# Shaping a minibinder's interface with a MobB domain protein

The target is a molybdopterin-guanine dinucleotide biosynthesis protein B (MobB) domain-containing protein from Paenibacillus.

Target sequence: MNKPVVCQIVGYKNSGKTALVCALIPFLQQEGKRVAVIKHDGHDYDMDHPGTDTWKHRQAGAMAVAITSAARTSVIEERGSSLQELIAGFSGYDYVLVEGFKQEAYPKIVLIRRQEDLELLQQTRNIAAIAAWGQMIPKAGAAAPQQRSRIFEINDIAGMANFLYNHRSNFQNFNI

Starting minibinder: SMPIIYQTDKRIFRFTITAGFITKKIIKESKKDIKEFYDKYPDDPDMKDFYELVMEILDALENH

Co-folded model of the target and the binder:
């Protein structure tokens, strides 16, 4: 069974996580490669209040809804799952991009947009690379000397895609 | 095929393009399908986040 390259994309709100994930997909899909995307709820808090329509939907259904057309399937399941369980379902894929799950220990690219993001370099495990907005590159290098040679400017999508391919064995070792 | 998963603590949303080759026609049809699905739950913030994720990915595929 071929193991996928599993890479987390981690950063604070508005650091560019989803934009990076989306930009990587077309580069990684080249040559018939299969890519799966997992996003954890970056919407963990806010304006949801008990009694909203959202709360009513959650109370009504521990169920699955599936809608299928000729070339697409949509499913909602009213259950949680671990990241490990989700990834195990993608053993036939070449890449699994995971947005979020900040406390998990899969290899990750950490996004640094502003000063307060630097604390992530101390708070997350298994940092394979850093994607930094230009003015933050020197500060990210100073804060994470071990990753200094693996800091990408946030728009260097091809560089990051090549890095994932060239170092793919480092992203396939999750026997832990 | 290309699965897109959005997960919260209690919910899993999955949109899978099952076509083996993702053409511009498949992308256009996929945008229509996910919008129709979203329109059934317009006040669900989890569905909104899922819809936005799927649309952003489809836009990236379309423009590459």
């Amino acid at each position: 069974m071929n193991k996928p390259v599993v890479c987390q994309i981690v950063g604070y709100k508005n650091s560019g996580k989803t934009a990076l994930v989306c930009a990587l997909i077309p580069f990684l899909q080249q040559e018939g490669k299969r890519v799966a995307v997992i996003k954890h709820d970056g919407h963990d808090y806010d304006m949801d209040h008990p009694g909203t329509d959202t709360w009513k939907h959650r109370q009504a259904g521990a169920m699955a809804v599936a809608i299928t057309s000729a070339a697409r399937t949509s499913v909602i399941e009213e259950r949680g799952s671990s990241l490990q369980e989700l990834i195990a379902g993608f053993s036939g894929y070449d890449y699994v991009l995971v947005e979020g799950f900040k406390q998990e220990a899969y290899p990750k690219i950490v996004l640094i947009r502003r000063q307060e993001d630097l604390e992530l370099l101390q708070q997350t495990r298994n940092i394979a690379a850093i994607a930094a907005w230009g003015q933050m590159i020197p500060k990210a290098g100073a804060a994470a000397p071990q990753q200094r040679s693996r800091i990408f400017e946030i728009n260097d999508i091809a560089g990051m895609a090549n890095f994932l391919y060239n170092h793919r064995s480092n992203f396939q070792n999750f026997n832990i | 095929s290309m699965p897109i998963i959005y997960q919260t603590d209690k919910r899993i949303f999955r949109f899978t393009i099952t076509a083996g080759f993702i053409t511009k026609k498949i992308i256009k049809e996929s945008k229509k399908d996910i919008k129709e699905f979203y329109d059934k739950y317009p006040d669900d913030p989890d569905m909104k986040d899922f819809y936005e994720l799927v649309m952003e990915i489809l836009d990236a595929l379309e423009n590459h």

All structures and binding changes here are computed rather than measured, and reflect how a structure prediction model judges each variant's interface.

## The binder's strands and second helix

I17W, in the binder's second strand, gives a poorer predicted binder than the starting design, which remains the baseline. The isoleucine only grazes target A71 and R72, and the much larger tryptophan merely brushes A71, so the extra bulk finds no new packing. Elsewhere, binder P45 comes to rest against target W55. These contacts do not explain the decline.

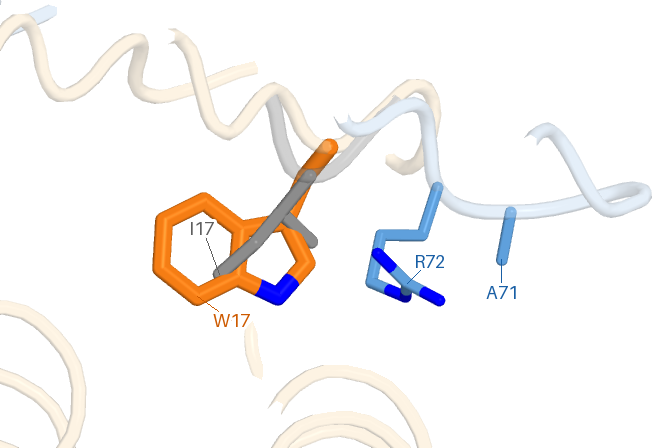
I17W beside target A71 and R72, with the old side chain in gray, the new one in orange and target residues in blue. In every panel, a dashed line is a polar contact in that particular model; the text follows the consensus of the predictions, so the two can differ.

With M2E, in the first strand, the design is far less likely to bind, by the model. The methionine lies against target I25, whereas the glutamate variant cannot be placed on the target with confidence. A likely reason is that a carboxylate is costly to strip of water, and an isoleucine offers it no polar partner in return. Binder M2 stays.

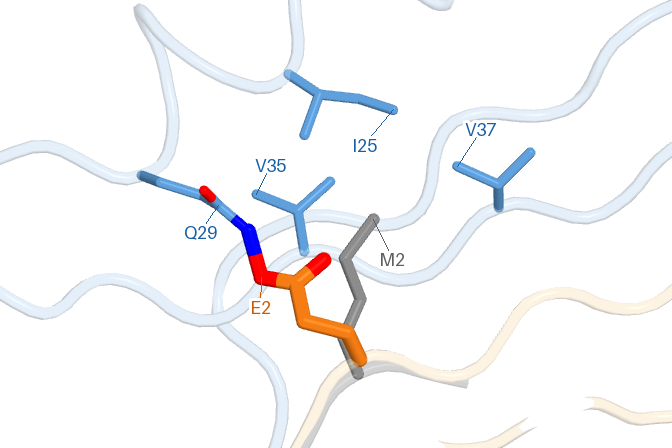
M2E with target I25, Q29, V35 and V37.

L53F, in the second helix, makes a better predicted binder and becomes the baseline. Leucine packs only against target K39, while phenylalanine also reaches target T18 and V37. The broad ring may cover more of the nonpolar surface offered by threonine's methyl group, valine and the stem of lysine. Binder P45 and D49 also pick up contacts with target Y45, so the benefit need not be wholly local.

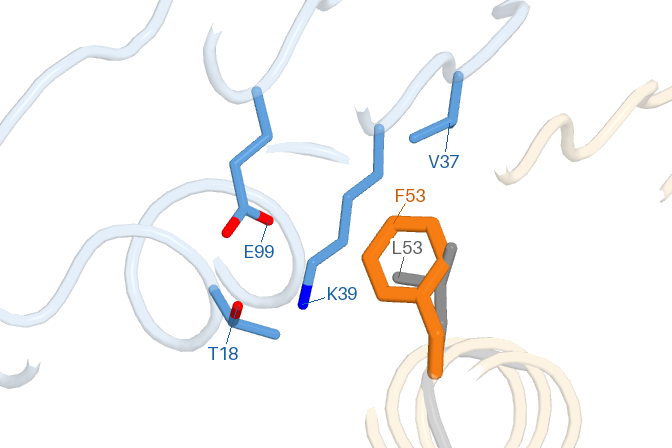
L53F among target T18, V37, K39 and E99.

P3V, in the first strand, leaves the design more likely to bind, by the model, and is carried forward with L53F. Proline sits against target A36, F90 and Y93 and has a backbone hydrogen bond with V37. Valine gives up the A36 packing, keeps the rest and adds backbone bonding to target V35. Proline has no amide hydrogen to donate, so replacing it plausibly lets the binder and target strands pair further along their edges.

Binder S1 now bonds to the backbone of target V35 as well, and binder F21 and I22 meet target G32 and Q29, respectively. Binder D49 lets go of target Y45.

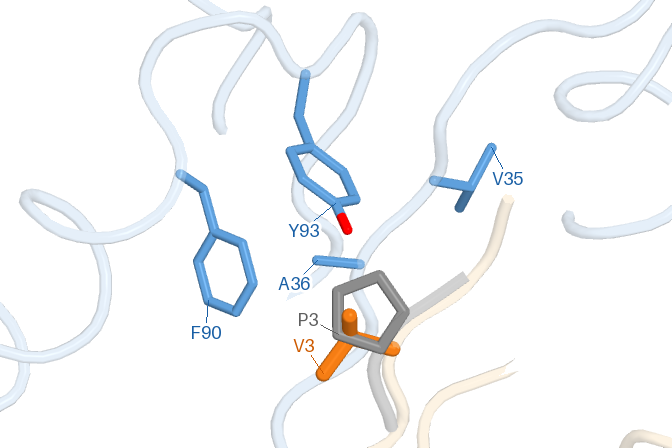
P3V with target V35, A36, F90 and Y93.

## Along the target's A66 to I76 stretch

F37V, in the first helix, is about as likely to bind as the baseline, by the model, and is not kept. Phenylalanine spreads across target I67, S74, V75 and I76, of which valine reaches only V75. Binder F15, T18 and D33 also lose contacts with target R72, A71 and S69, respectively, while binder I12 gains one with target S81. The unchanged outcome suggests that some of this packing is dispensable.

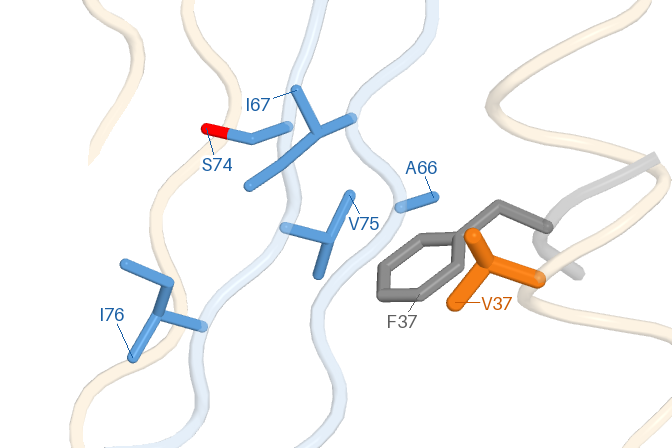
F37V with target A66, I67, S74, V75 and I76.

Y41K, in the loop after the first helix, yields neither a better nor a poorer predicted binder, so the baseline stands. The tyrosine ring rests on target I76, which lysine hardly reaches. Binder F13, F37 and M47 also cover that isoleucine, perhaps making the tyrosine's share redundant.

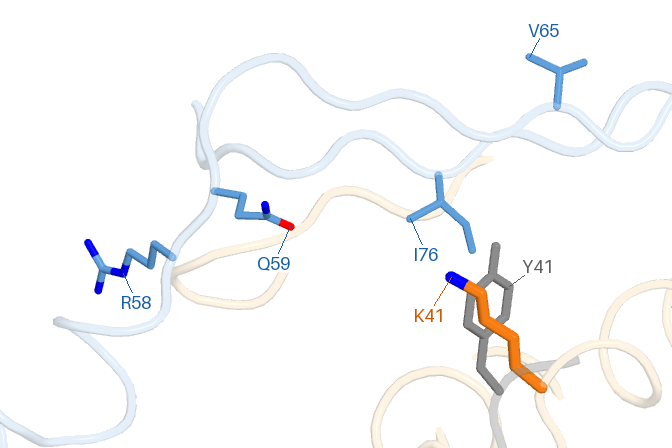
Y41K with target R58, Q59, V65 and I76.

A19M, in the loop after the second strand, leaves the modelled likelihood of binding essentially unchanged and is not adopted. Alanine skims target A71, and the longer methionine packs against it. Binder D46 also moves clear of the like-charged target D41. Both changes look helpful, but a flexible side chain resting on a small alanine may bury too little surface to matter.

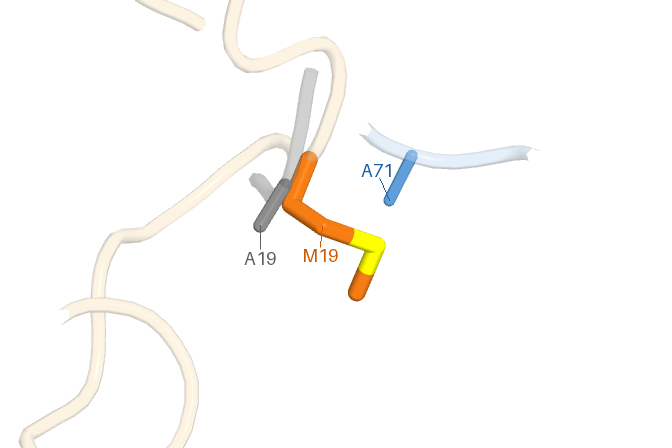
A19M next to target A71.

## The first strand and the loops flanking the second

Q7M+T18V changes the end of the first strand and the loop after the second. The pair is a better predicted binder, and both substitutions join the baseline. Binder Q7 packs against target S81 and hydrogen-bonds to its backbone. Methionine gives up that bond and one to target H40, but it nestles among target H40, S81, L86 and F101 while preserving the backbone pairing with K39 and D41. The leucine and phenylalanine lining this site probably suit a nonpolar side chain better than an amide.

At binder position 18, valine keeps the backbone pairing with target A71 and trades threonine's side-chain hydrogen bond for packing. In addition, binder R14 gains a salt bridge with target E77, though it nears the positive target R79, and binder K10 meets target W55. Because the substitutions arrive together, neither can take the credit alone.

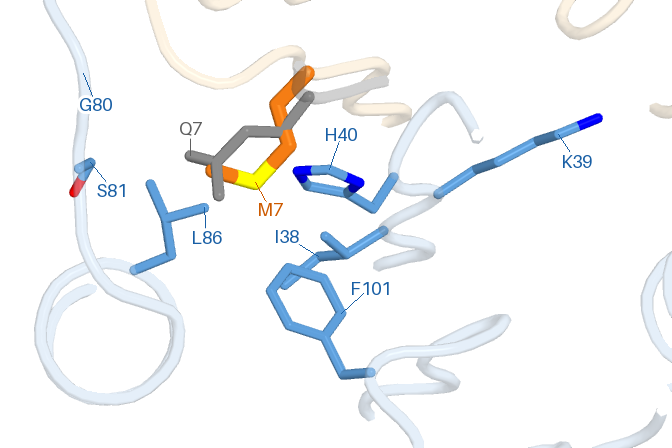
Q7M among target I38, K39, H40, S81, L86 and F101.

D9N, in the loop between the binder's strands, is a comparable predicted binder and is not carried forward. Aspartate hydrogen-bonds to target H40, whereas the similarly sized but neutral asparagine only brushes target H40 and G80. Binder K10 also slips off target W55. Neither contact, nor the negative charge, appears essential.

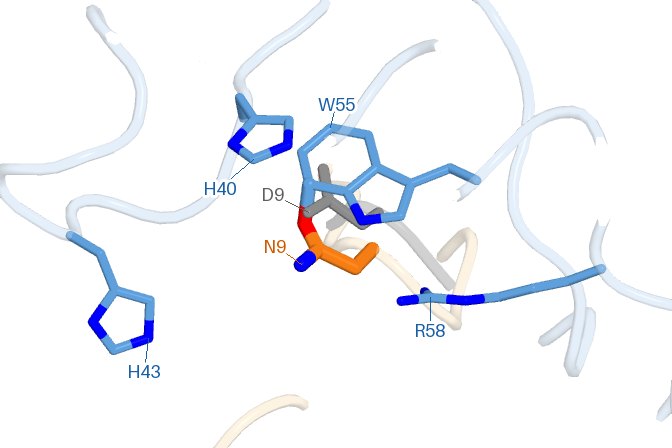
D9N with target H40, H43, W55 and R58.

I4L+R11Y, in the first strand and that same loop, is far less likely to bind, by the model, and is discarded. Binder I4 lightly touches target V37, while R11 lies against target W55 and E78, forms a salt bridge with E78 and pairs with the backbone of R79. The variant adopts a different pose, in which binder L4 grazes target F27 and the tyrosine has no consistent partner. Losing the charge pair could be responsible, as could replacing a strand-favoring isoleucine, and this variant cannot separate the two.

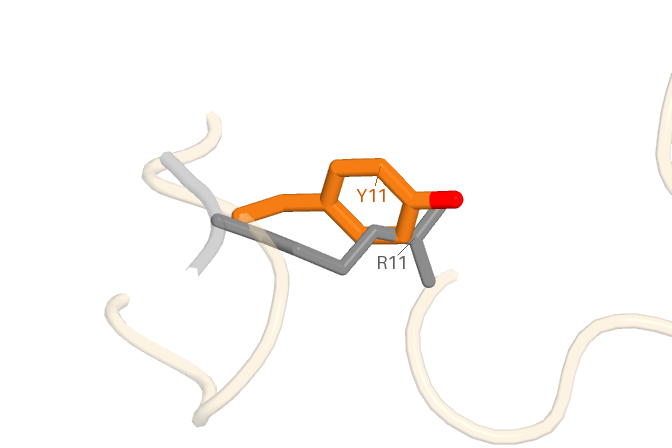
R11Y, with the baseline binder laid onto the variant's pose and no target residue drawn.

## Around target K39 and the T18 to Q29 helix

F53L restores the starting residue in the second helix and produces about as good a predicted binder as the baseline, which keeps F53. Leucine holds on to target K39 but loses target T18 and V37, and binder K10 leaves target W55. The ring helped earlier, yet removing it now costs little. One reading is that the intervening substitutions hold the binder well enough without it, since the worth of a residue can depend on the sequence around it.

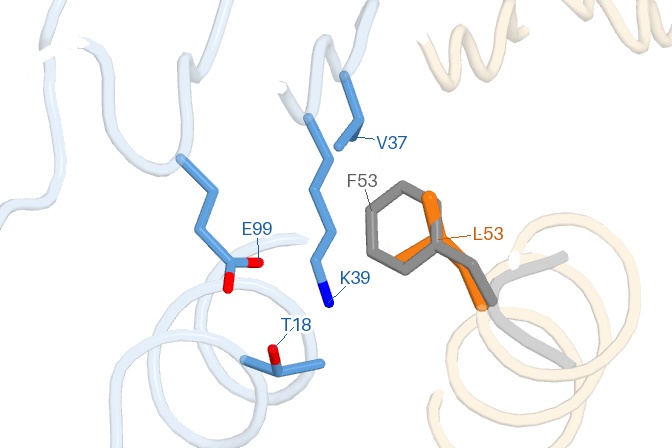
F53L among target T18, V37, K39 and E99.

Y6Q, in the first strand, makes a much poorer predicted binder and is dropped. Tyrosine lies along target K39 and D41 and hydrogen-bonds to D41. With glutamine, the model finds no reliable arrangement of the complex. Glutamine can form hydrogen bonds too, so what it lacks is probably the ring, which both supplies a flat packing surface and holds a polar group at a fixed reach.

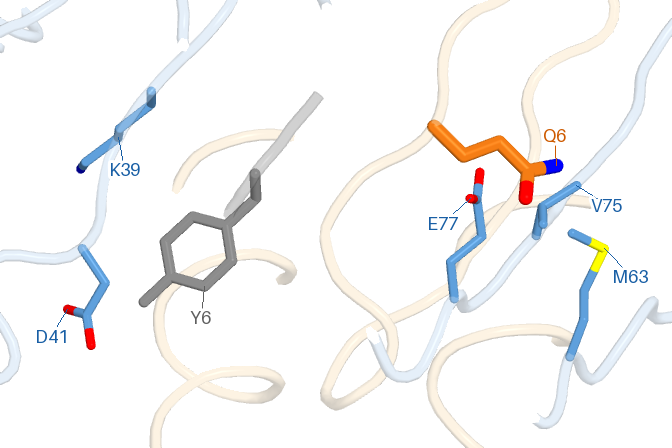
Y6Q laid onto the baseline's pose, with target K39, D41, M63, V75 and E77.

After E56I, in the second helix, binding is far less likely by the model, and the baseline is unchanged. Glutamate packs against target C22, and the isoleucine variant has no trustworthy placement. That contact alone does not account for so large a drop. Possibly the β-branched isoleucine fits this helical site badly, or the charge is useful at a position partly open to water.

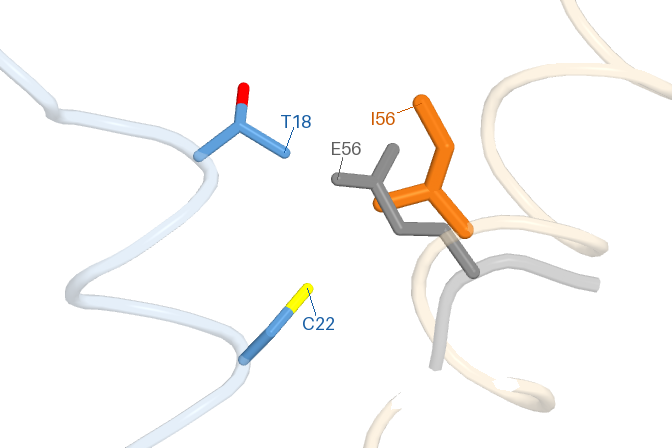
E56I beside target T18 and C22.

H64N, at the binder's C terminus, is a far poorer predicted binder, so histidine stays. Its ring rests against target P26 and F27 and hydrogen-bonds to Q30, while the smaller asparagine retains only P26. Farther away, binder Y6 loses its hydrogen bond to target D41, and binder I22 parts from target Q29. Histidine may secure this end of the binder by combining an aromatic face with a polar edge.

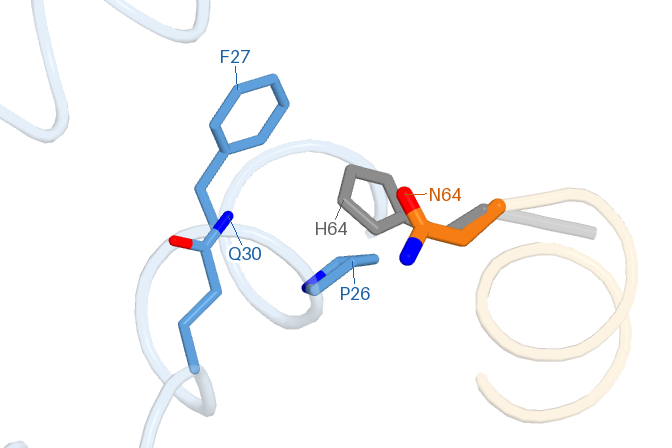
H64N with target P26, F27 and Q30.

## The binder's N-terminal segment and other sites on the target's strands

V3E+T16V, with one substitution in each strand, is much less likely to bind, by the model, and neither is kept. In the baseline, binder V3 pairs with target V35 and V37 and packs against F90 and Y93, while binder T16 pairs with the backbone of target T73. The variant's pose is too uncertain to read. A charge pressed against aromatic rings is a reasonable suspect, although T16V is never tested alone.

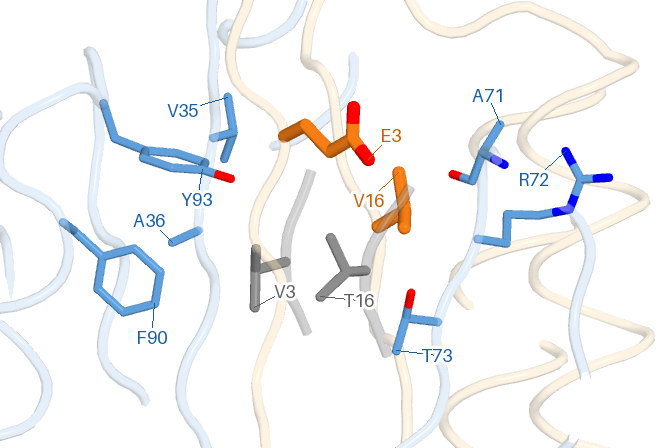
V3E+T16V laid onto the baseline's pose, with target V35, A36, A71, R72, T73, F90 and Y93.

M2Y+F37T, in the first strand and first helix, gives a far poorer predicted binder and is set aside. Methionine touches target I25 and Q29, but tyrosine keeps only Q29. Threonine replaces phenylalanine's broad coverage of target A66, S74, V75 and I76 with packing on I67 and a hydrogen bond to S74.

Contacts along the first strand shift too. New ones form with target I38 and G42, while binder S1 and Y6 lose their hydrogen bonds to target V35 and D41. The earlier tolerance of F37V casts some suspicion on M2Y, but threonine is more polar than valine and the baseline has since changed.

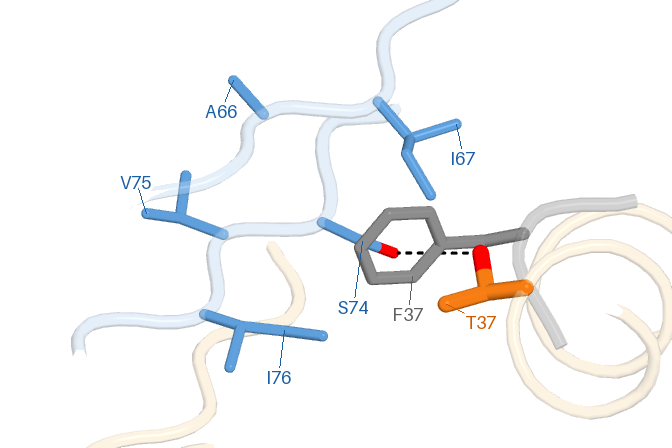
F37T with target A66, I67, S74, V75 and I76.

With I5V+D9L, in the first strand and the loop that follows, the modelled likelihood of binding falls sharply, and the baseline holds. Binder I5 pairs with target V37 and K39 and packs against I38, L86 and F90, and binder D9 hydrogen-bonds to target H40. The model cannot settle on a dependable pose for the variant. Valine may underfill the hydrophobic site, or leucine may disturb a loop that accepts both aspartate and asparagine. Losing the H40 bond is an unlikely explanation by itself, since D9N loses it with little effect.

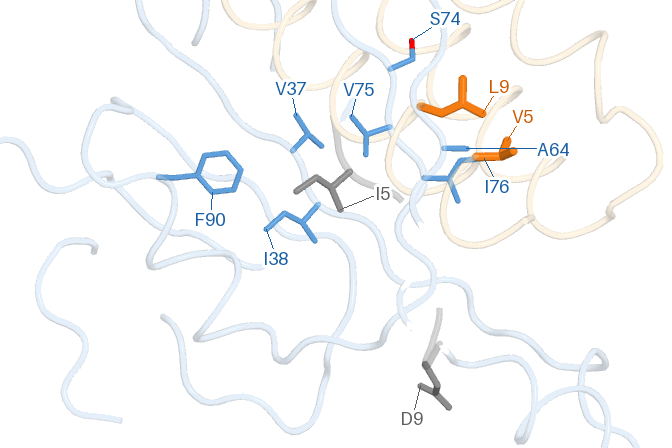
I5V+D9L laid onto the baseline's pose, with target V37, I38, A64, S74, V75, I76 and F90.

S1D+I17E, at the N terminus and in the second strand, is a much poorer predicted binder and is not retained. Serine's backbone pairing with target V35 gives way to packing and a salt bridge between aspartate and target R34. At binder position 17, glutamate keeps isoleucine's packing on target R72 and adds a salt bridge. Other contacts appear, but binder M2, M7 and K10 lose their packing against target Q29, H40 and W55, respectively. Exposed salt bridges compete with water and may be too weak to offset such losses, though the contacts do not show which substitution is responsible.

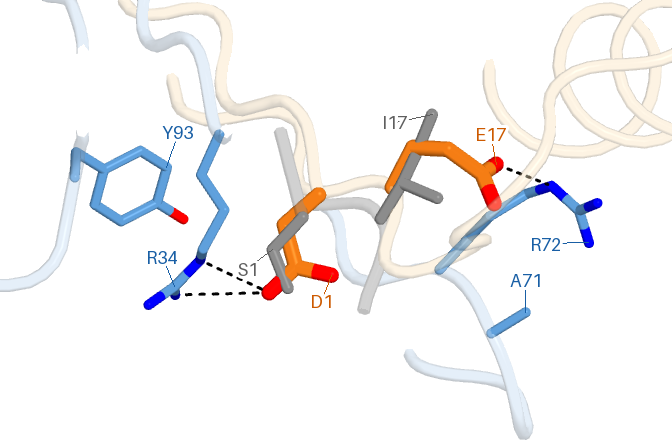
S1D+I17E with target R34, A71, R72 and Y93.

## The whole interface

The best design is P3V+Q7M+T18V+L53F, a far better predicted binder than the start, with a confidently modelled interface.

Its sequence: SMVIIYMTDKRIFRFTIVAGFITKKIIKESKKDIKEFYDKYPDDPDMKDFYEFVMEILDALENH

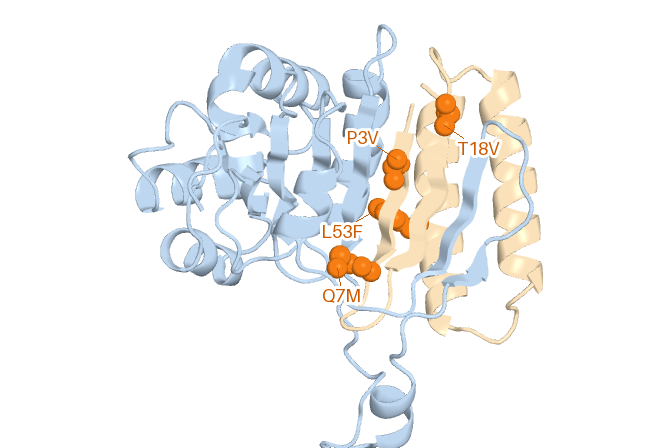
The whole final complex, with the target in pale blue, the binder in pale orange and the side chains that differ from the start as orange spheres.

The predictions favor a binder that pairs its first strand with target V35 to D41 and its second strand and adjoining loops with target A71 to R79. Along the first strand, they favor methionine at binder position 2 against target I25, valine over proline at 3 beside target F90 and Y93, and tyrosine at 6 over target K39 and D41. Evidence from paired substitutions, which is less direct, supports isoleucine at 5 and methionine at 7 near target L86, arginine at 11 opposite target E78, and valine at 18 against target A71.

On the target's T18 to Q29 helix, the predictions favor keeping binder E56 and H64. Binder position 53 suits a sizeable hydrophobic residue, although phenylalanine's edge over leucine depends on the rest of the sequence. Binder positions 9, 19, 37 and 41 each tolerate the single substitution tried there.

The predictions argue against acidic residues where the first strand meets nonpolar surface, against removing the rings at binder positions 6 and 64, and against tryptophan at 17. They also caution against judging a substitution by the contacts it adds, since a variant with new salt bridges can still be a far poorer predicted binder.